The starting design is an antibody Fv set against the cytotoxic translational repressor of a toxin-antitoxin stability system from Cyanophyceae.

Target: MSIDPPVEVRVSDRFENEVRQLAKRYRRIRIDIQPIINQLEAGELPGDQIPSMNYTLFKVRVRNSGAQKGKSGGYRIIYYLKTETQILLITLYSKSDRVDITADEVKEIITRAEVQFNSSQESPE

Starting design: VH: QVQLVQSGAEVKKPGASVKVSCKAFGYTFTKHSIHWVRQAPGQGLEWVGWILPKSGATRYAQKFQGRVTMTRDTSISTAYMELSRLRSDDTAVYYCARSGLGQDGLYLVYWGQGTMVTVSS VL: DIQMTQSPSSVSASVGDRVTIACQASQSIYEFLNWYQQRPGKAPQLLIYKASSLRSGVPSRFSGSGSGTDFTLTINSLQPEDFATYYCQQSRRRPWTFGGGTKLEIK

The predicted pose of the binder on its target:
């Protein structure tokens, strides 16, 4: 049936590193983020748009199933809709570690991620 | 130049099925989604559904669930929409359209010429 | 589903007039709003995407504005080829939905 996902979801080096660091505290993090990845691969755009002039960005809330009573506030994933069929997971943070992320930080992360993925050079036809 | 060329008009009886084709030219077929939009005579536009040619993944508007099937053949750059158990209110022009280029691409930039499907008893 | 309400349903205008067409979404769609023109017997054609970006080749007399729930298409100095039906369409959430259309007729 399914061989490739309909939408390509790539992860930035920063995102992968953040998952790895958070996994030291929250061992279920990869399980918790998988439903968001599945939605994105299916062509859905969960979460709320973040205002930006140059980028179509979303912030989506992810439940932290490994957190006990007393609520950690879960995670936030920032993702970039590069094309209808290409999404970049830009960054992820726990709400227990920070309240929010600034527009300047997001712009910087995207710039580095674009360099990372532009070495593979893909152009619309 | 990007072009979408659809199959010809169809006349069907209630209860039958119709399969409309949409052949794509001038771009890499697997890099963009194909959407199907219909328009009953004198009426507005109605989104039917969407297919991603690379995977064949689909999403349909709820009112068509169970009656519509969208497929493609990537070897000939062609998308298909099949609508079954036709009713007279399925009479419409059916368009295929390709998603846009550039940032996000969430718009329909290239449209087929439309295929008139008439359902009458 | 996100409902799109377009007004007016029709408008009569003369060449040279300025016309505005309104589109309202039932919930915020941010800037994910597109405008299409459809001439009689023809497929729709994209005019404006992402609320205010003109498709290449579309005359500058067309402009779009708005965000959130309220959007406007403006046509300055109408030309004979502008007499057509105009549709707004949201692409924030599937199913994508269209406004009911605005028929622009020559007075």
């Amino acid at each position: 049936m399914s061989i490739d996902p309909p939408v390509e979801v790539r992860v930035s080096d920063r995102f992968e590193n953040e998952v790895r660091q958070l996994a030291k505290r929250y061992r279920r993090i990869r399980i918790d983020i998988q439903p968001i990845i599945n939605q994105l691969e299916a062509g859905e755009l969960p979460g709320d748009q973040i205002p930006s002039m140059n980028y179509t960005l979303f912030k989506v809330r992810v439940r932290n199933s490994g957190a006990q009573k007393g609520k950690s506030g879960g995670y936030r994933i920032i993702y970039y809709l590069k094309t209808e069929t290409q999404i970049l997971l830009i960054t992820l943070y726990s709400k227990s570690d920070r309240v929010d992320i600034t527009a300047d930080e997001v712009k910087e992360i995207i710039t580095r991620a674009e360099v990372q993925f532009n070495s593979s050079q893909e152009s619309p036809e | 130049q990007v072009q979408l060329v659809q199959s010809g008009a169809e006349v069907k009886k209630p209860g039958a099925s119709v399969k409309v084709s949409c052949k794509a030219f001038g771009y890499t077929f697997t890099k963009h989604s194909i959407h199907w939009v219909r328009q009953a005579p004198g009426q507005g536009l109605e989104w039917v559904g969407w297919i991603l040619p690379k995977s064949g993944a689909t999403r349909y508007a709820q009112k068509f669930q169970g009656r519509v099937t969208m497929t493609r053949d990537t070897s000939i750059s062609t998308a298909y929409m099949e609508l079954s158990r036709l009713r007279s209110d399925d009479t419409a022009v059916y368009y295929c359209a390709r998603s846009g280029l550039g940032q996000d691409g969430l718009y329909l930039v290239y449209w087929g010429q439309g295929t008139m499907v008439t359902v009458s008893s | 589903d996100i409902q799109m309400t377009q007004s007016p349903s029709s408008v009569s205008a003369s060449v040279g007039d300025r016309v505005t067409i309104a589109c309202q979404a039932s919930q915020s769609i941010y800037e994910f709003l597109n405008w299409y023109q459809q001439r009689p017997g023809k497929a729709p054609q994209l005019l404006i995407y992402k609320a205010s970006s003109l498709r290449s080749g579309v005359p500058s007399r067309f402009s779009g504005s708005g965000s959130g729930t309220d959007f406007t298409l403006t046509i300055n100095s109408l030309q004979p080829e502008d007499f057509a039906t105009y549709y707004c369409q949201q692409s924030r959430r599937r199913p994508w939905t269209f406004g009911g259309g605005t028929k622009l007729e020559i007075k």

Numbering runs sequentially along each chain, and antibody residues are marked heavy or light. Every complex here is a computed model, and every outcome a prediction rather than a measurement.

Target E84 takes hydrogen bonds from heavy S33, H35 and S99 and a salt bridge from light R94. CDR-H2 rests against target P6, while CDR-H3 lies along target T56 and L81. The light chain meets the target's loop from G43 to Q49 and the strand carrying T56 and F58.

## Light 92

Q: What does R to G at light position 92, in CDR-L3, do?

A: Predicted affinity is far lower. The arginine hydrogen-bonds to the backbone of target L45 and G47, and the mutant cannot be placed reliably. Glycine has no side chain to reach that loop and may also loosen CDR-L3.

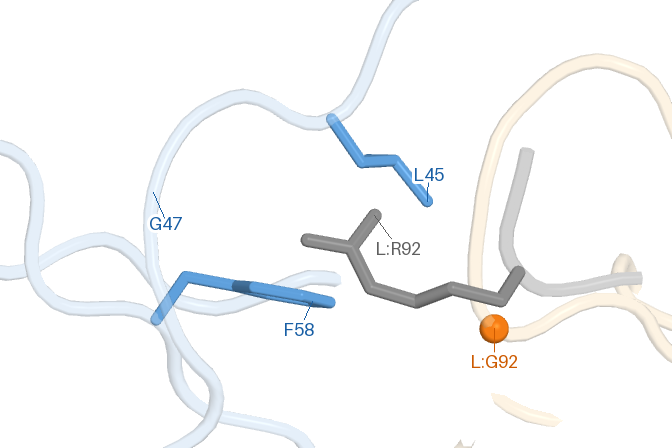
R to G at light position 92, overlaid on the parent's pose, with the old residue gray, the new one orange and target L45, G47 and F58 blue. In every panel, a dashed line is a polar contact in that particular model; the text goes by what most predictions agree on, which may be fewer bonds.

## Heavy 109

Q: How does V to A at heavy position 109, in CDR-H3, fare?

A: It is expected to help, and this mutant becomes the parent. Neither residue touches the target consistently. Elsewhere, light Y30 gains packing against target D48, and heavy Q103 loses its packing against target Y55. The effect may be indirect, as the contacts offer no clear explanation.

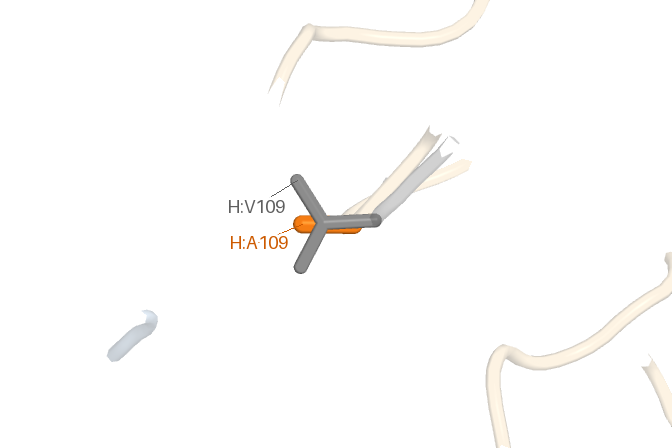
V to A at heavy position 109, with no target residue near enough to draw.

## Light 94

Q: What about R to F at light position 94, in CDR-L3?

A: This is expected to hurt badly. In this parent's model the arginine only grazes target G43, and the mutant has no dependable placement. The starting model's salt bridge to target E84 suggests a polar role that phenylalanine cannot fill.

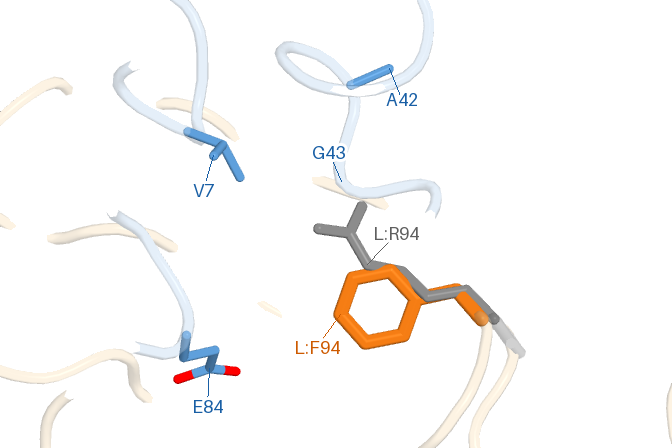
R to F at light position 94, overlaid on the parent's pose near target V7, A42, G43 and E84.

## Heavy 52 and 102

Q: What happens with L to I at heavy position 52, in CDR-H2, plus G to R at heavy position 102, in CDR-H3?

A: Predicted affinity is higher, and both changes carry forward. Isoleucine keeps leucine's contacts with target P6 and T85, though heavy W50 loses its packing against P6. Where glycine brushes target E122 and S123, arginine lies against target E125. A positive side chain plausibly suits that acidic tail, but neither change can be credited alone.

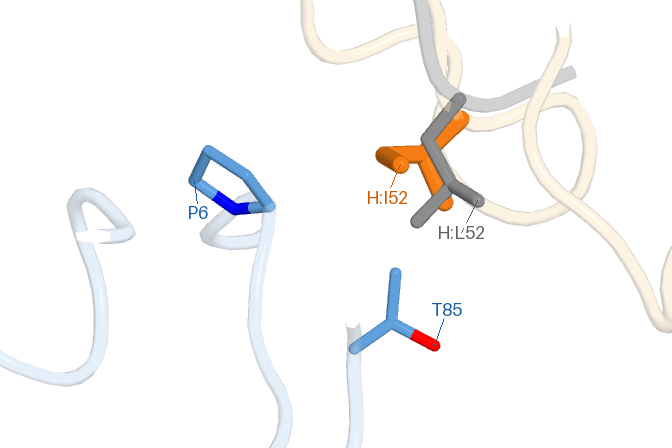
L to I at heavy position 52, beside target P6 and T85.

## Heavy 59

Q: Does R to I at heavy position 59, in CDR-H2, make a difference?

A: The change is expected to help and joins the parent. A hydrogen bond to the backbone of target A42 gives way to contact with target P6. Isoleucine probably extends the nonpolar patch that heavy I52 and A57 offer the proline ring.

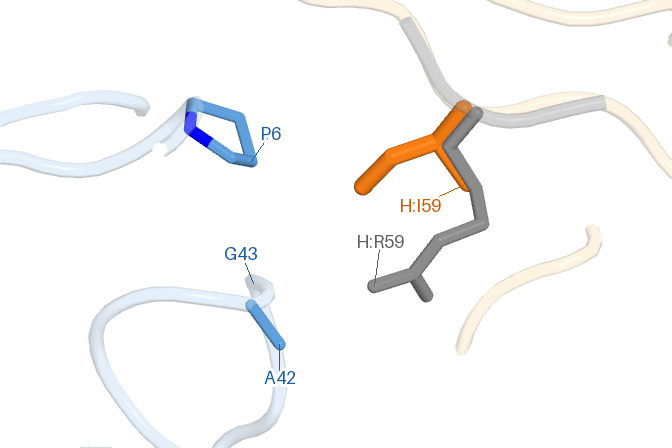
R to I at heavy position 59, with target P6, A42 and G43.

## Heavy 104 and light 96

Q: What comes of D to P at heavy position 104, in CDR-H3, with W to Y at light position 96, in CDR-L3?

A: Predicted affinity falls sharply. The aspartate hydrogen-bonds to target T56, rests against T56 and L81, and shares a backbone hydrogen bond with target E84, which the tryptophan only skims. The mutant yields no trustworthy complex. Proline lacks both a carboxylate and a backbone NH, but either change could be responsible.

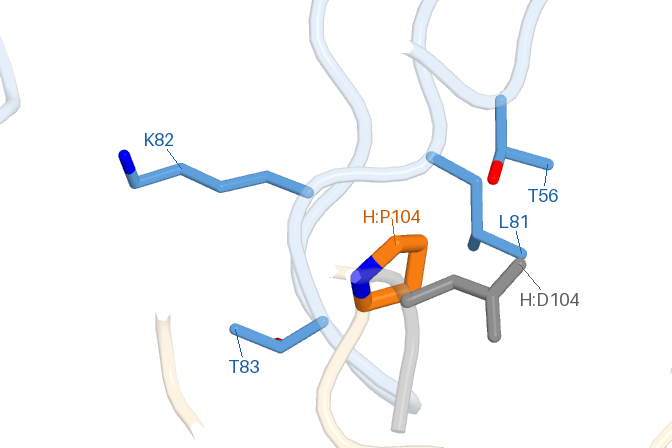
D to P at heavy position 104, near target T56, L81, K82 and T83.

## Leucine at light 32

Q: How does F to L at light position 32, in CDR-L1, compare?

A: Its predicted affinity is much lower. Phenylalanine covers target Q49, T56 and F58, which leucine hardly reaches. Heavy D104 also loses its hold on target T56 and L81, settling against T83 and near the like charge of E84. Light K50 gains a hydrogen bond to the backbone of target Y55, apparently too little to make up for the broad ring.

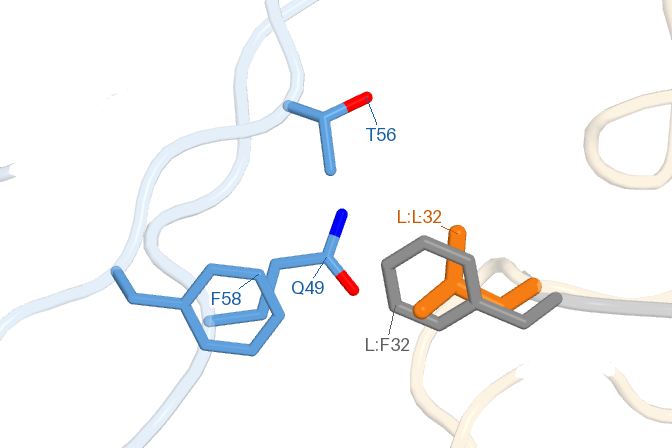
F to L at light position 32, facing target Q49, T56 and F58.

## Heavy 106

Q: And L to W at heavy position 106, in CDR-H3?

A: It is expected to hurt a great deal. Leucine fits against target L81 and E84, whereas the mutant finds no convincing pose. Tryptophan may simply be too bulky here.

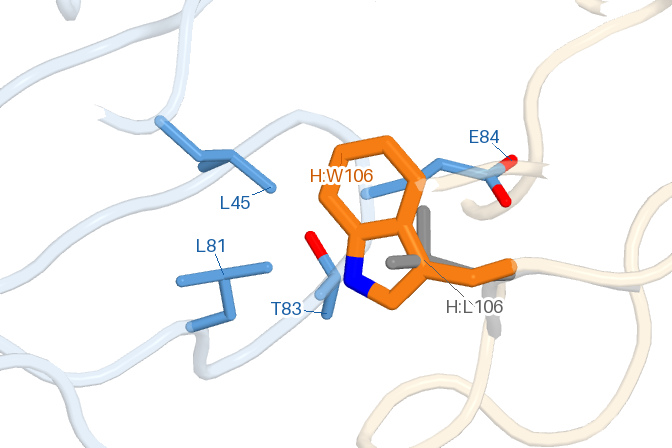
L to W at heavy position 106, among target L45, L81, T83 and E84.

## Light 96

Q: What does W to Y at light position 96 do alone?

A: Predicted affinity drops steeply. Tryptophan makes only glancing contact with target E84, yet with tyrosine the complex becomes uncertain. Target contacts do not explain this, though the larger ring may support neighboring antibody loops. This change could account for the earlier paired loss, leaving the effect of proline at heavy 104 unknown.

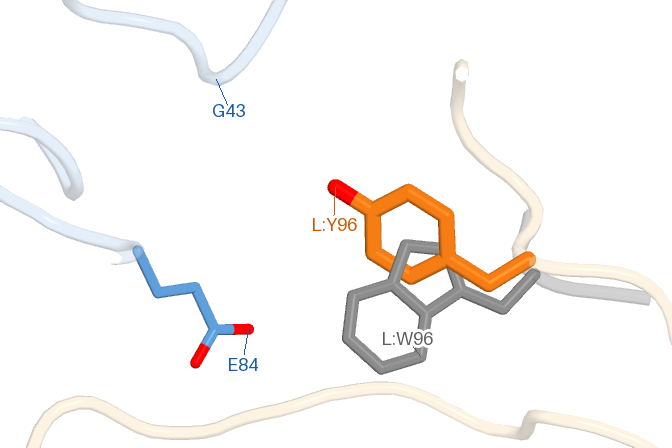
W to Y at light position 96, overlaid on the parent's pose near target G43 and E84.

## Glutamate at light 32

Q: Where does F to E at light position 32 land?

A: Far below the parent in predicted affinity. With the ring over target Q49, T56 and F58 gone, no reliable pose emerges. Since nonpolar leucine also fares poorly, the missing aromatic surface is the likely common cause, and charge may add to the cost.

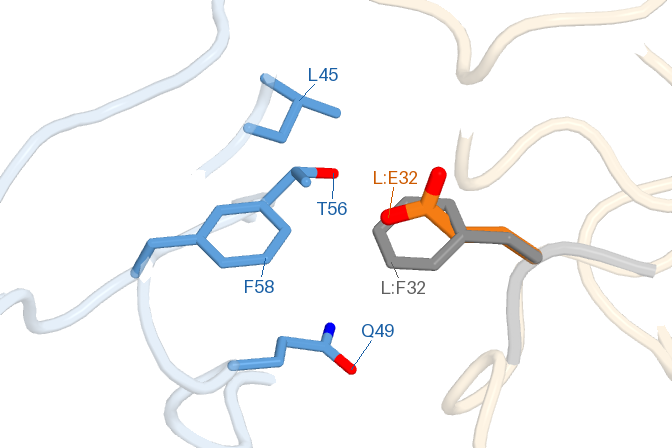
F to E at light position 32, overlaid on the parent's pose with target L45, Q49, T56 and F58.

## Light 31

Q: What is the effect of E to N at light position 31, in CDR-L1?

A: Predicted affinity is about the same, so the parent stays. A hydrogen bond to target Q49 fades to a faint contact, while heavy Y110 gains packing against target E125 and a hydrogen bond to its backbone. The lost bond may be dispensable, or the gains may offset it.

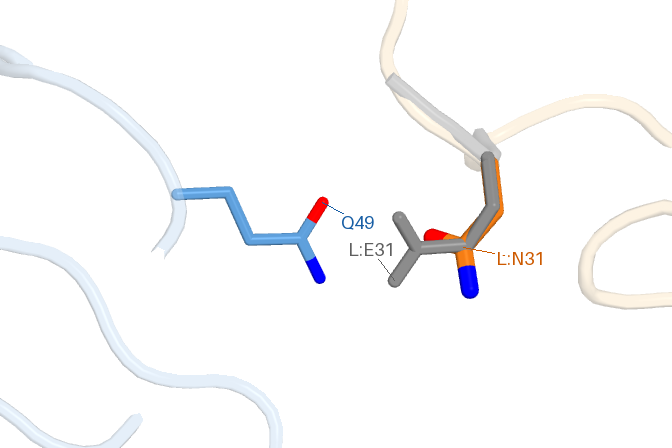
E to N at light position 31, beside target Q49.

## Heavy 57

Q: How about A to I at heavy position 57, in CDR-H2?

A: This is expected to hurt severely. Alanine meets target P6, and isoleucine reaches target D4 and P5 as well, so lost contacts are not the explanation. The branched side chain may crowd the target's N-terminal segment.

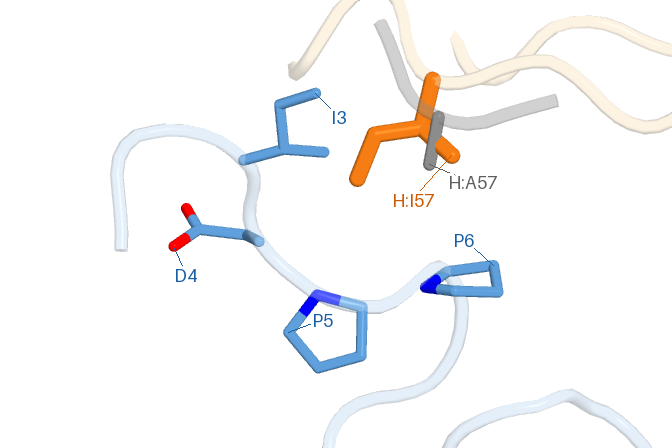
A to I at heavy position 57, alongside target I3, D4, P5 and P6.

## Heavy 50

Q: What follows from W to H at heavy position 50, in CDR-H2?

A: The mutant has far lower predicted affinity. Tryptophan lies against target E84 and T85, and with histidine the antibody's placement is unresolved. The smaller, more polar ring probably leaves that space poorly filled.

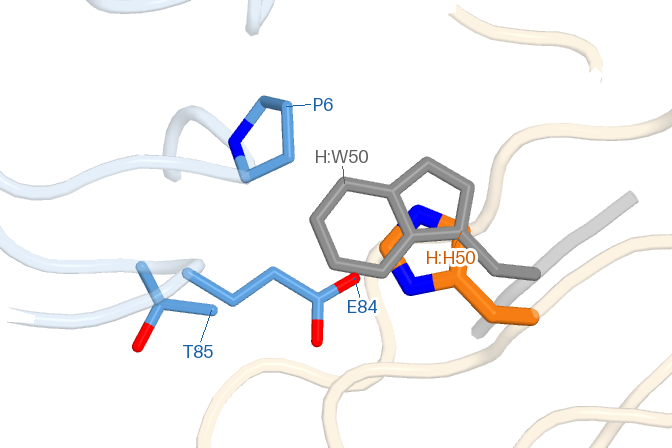
W to H at heavy position 50, with target P6, E84 and T85.

## Heavy 52 and 102 again

Q: How do I to Y at heavy position 52 and R to W at heavy position 102 fare together?

A: The pair is expected to hurt greatly. Tyrosine keeps contact with target T85 but loses P6, which heavy W50 picks up. Arginine's hydrogen bond to the backbone of target E125 disappears, and its replacement makes no lasting contact. Either loss could matter.

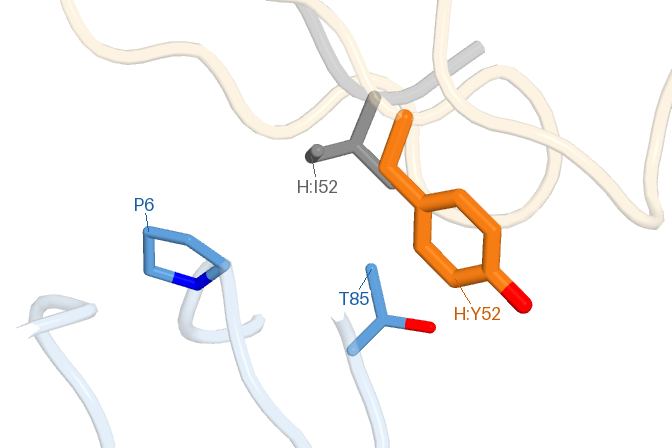
I to Y at heavy position 52, near target P6 and T85.

## Heavy 99 and light 94

Q: What about S to N at heavy position 99, in CDR-H3, with R to N at light position 94?

A: Predicted affinity is much lower. In the parent, serine hydrogen-bonds to target E84, while arginine forms a salt bridge with it and bonds to the backbone of target G43. The mutant cannot be positioned with confidence. Asparagine is bulkier than serine and lacks arginine's reach and charge, so either change might disturb this site.

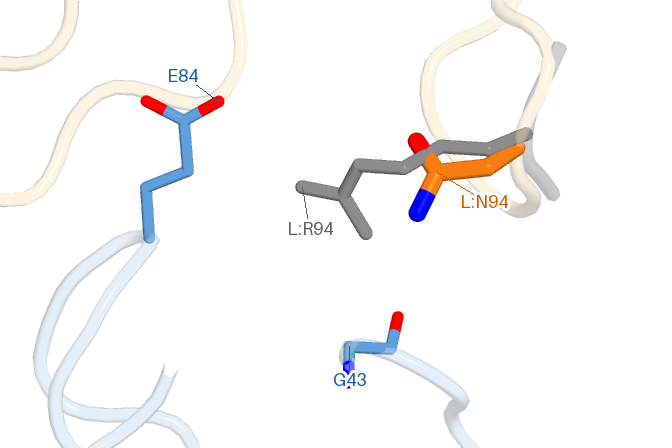
R to N at light position 94, overlaid on the parent's pose with target G43 and E84.

## The resulting design

The best design of the series carries four heavy-chain changes: L to I at position 52, R to I at position 59, G to R at position 102 and V to A at position 109. Its predicted affinity is far higher than the starting design's, and its interface is modeled with moderate confidence.

Final design: VH: QVQLVQSGAEVKKPGASVKVSCKAFGYTFTKHSIHWVRQAPGQGLEWVGWIIPKSGATIYAQKFQGRVTMTRDTSISTAYMELSRLRSDDTAVYYCARSGLRQDGLYLAYWGQGTMVTVSS VL: DIQMTQSPSSVSASVGDRVTIACQASQSIYEFLNWYQQRPGKAPQLLIYKASSLRSGVPSRFSGSGSGTDFTLTINSLQPEDFATYYCQQSRRRPWTFGGGTKLEIK

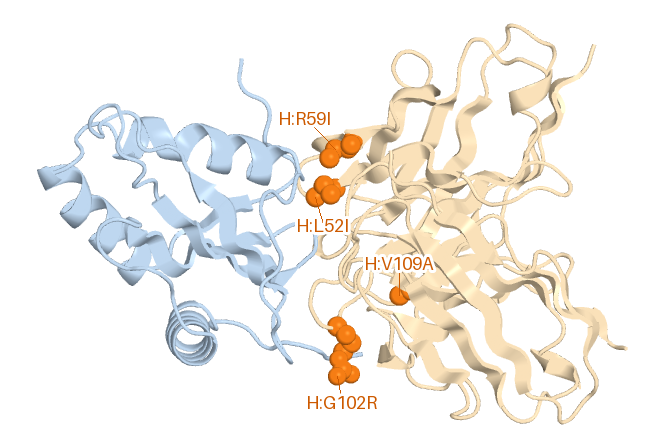
The final complex, with the target pale blue, the antibody pale orange and side chains that differ from the start as orange spheres.

## What this target wants

The predictions favor surrounding target E84 with hydrogen-bond donors at heavy 33, 35 and 99 and a positive arginine at light 94, flanked by heavy W50 and L106. Target P6 appears to suit aliphatic side chains, with isoleucine at heavy 52 and 59 and a small alanine at heavy 57.

The models also favor an aromatic ring at light 32 over target Q49, T56 and F58, and a long donor, light R92, reaching the backbone of target L45 and G47. Heavy D104 and R102 supply polar contacts to target T56 and E125 respectively, though neither is tested alone. Light W96 and heavy A109 are preferred despite little or no target contact, and light 31 tolerates asparagine.

The changes to avoid, by these predictions, are adding bulk at heavy 57 or 106, giving up the ring at light 32, shrinking the tryptophans at heavy 50 or light 96, and removing the arginines at light 92 or 94.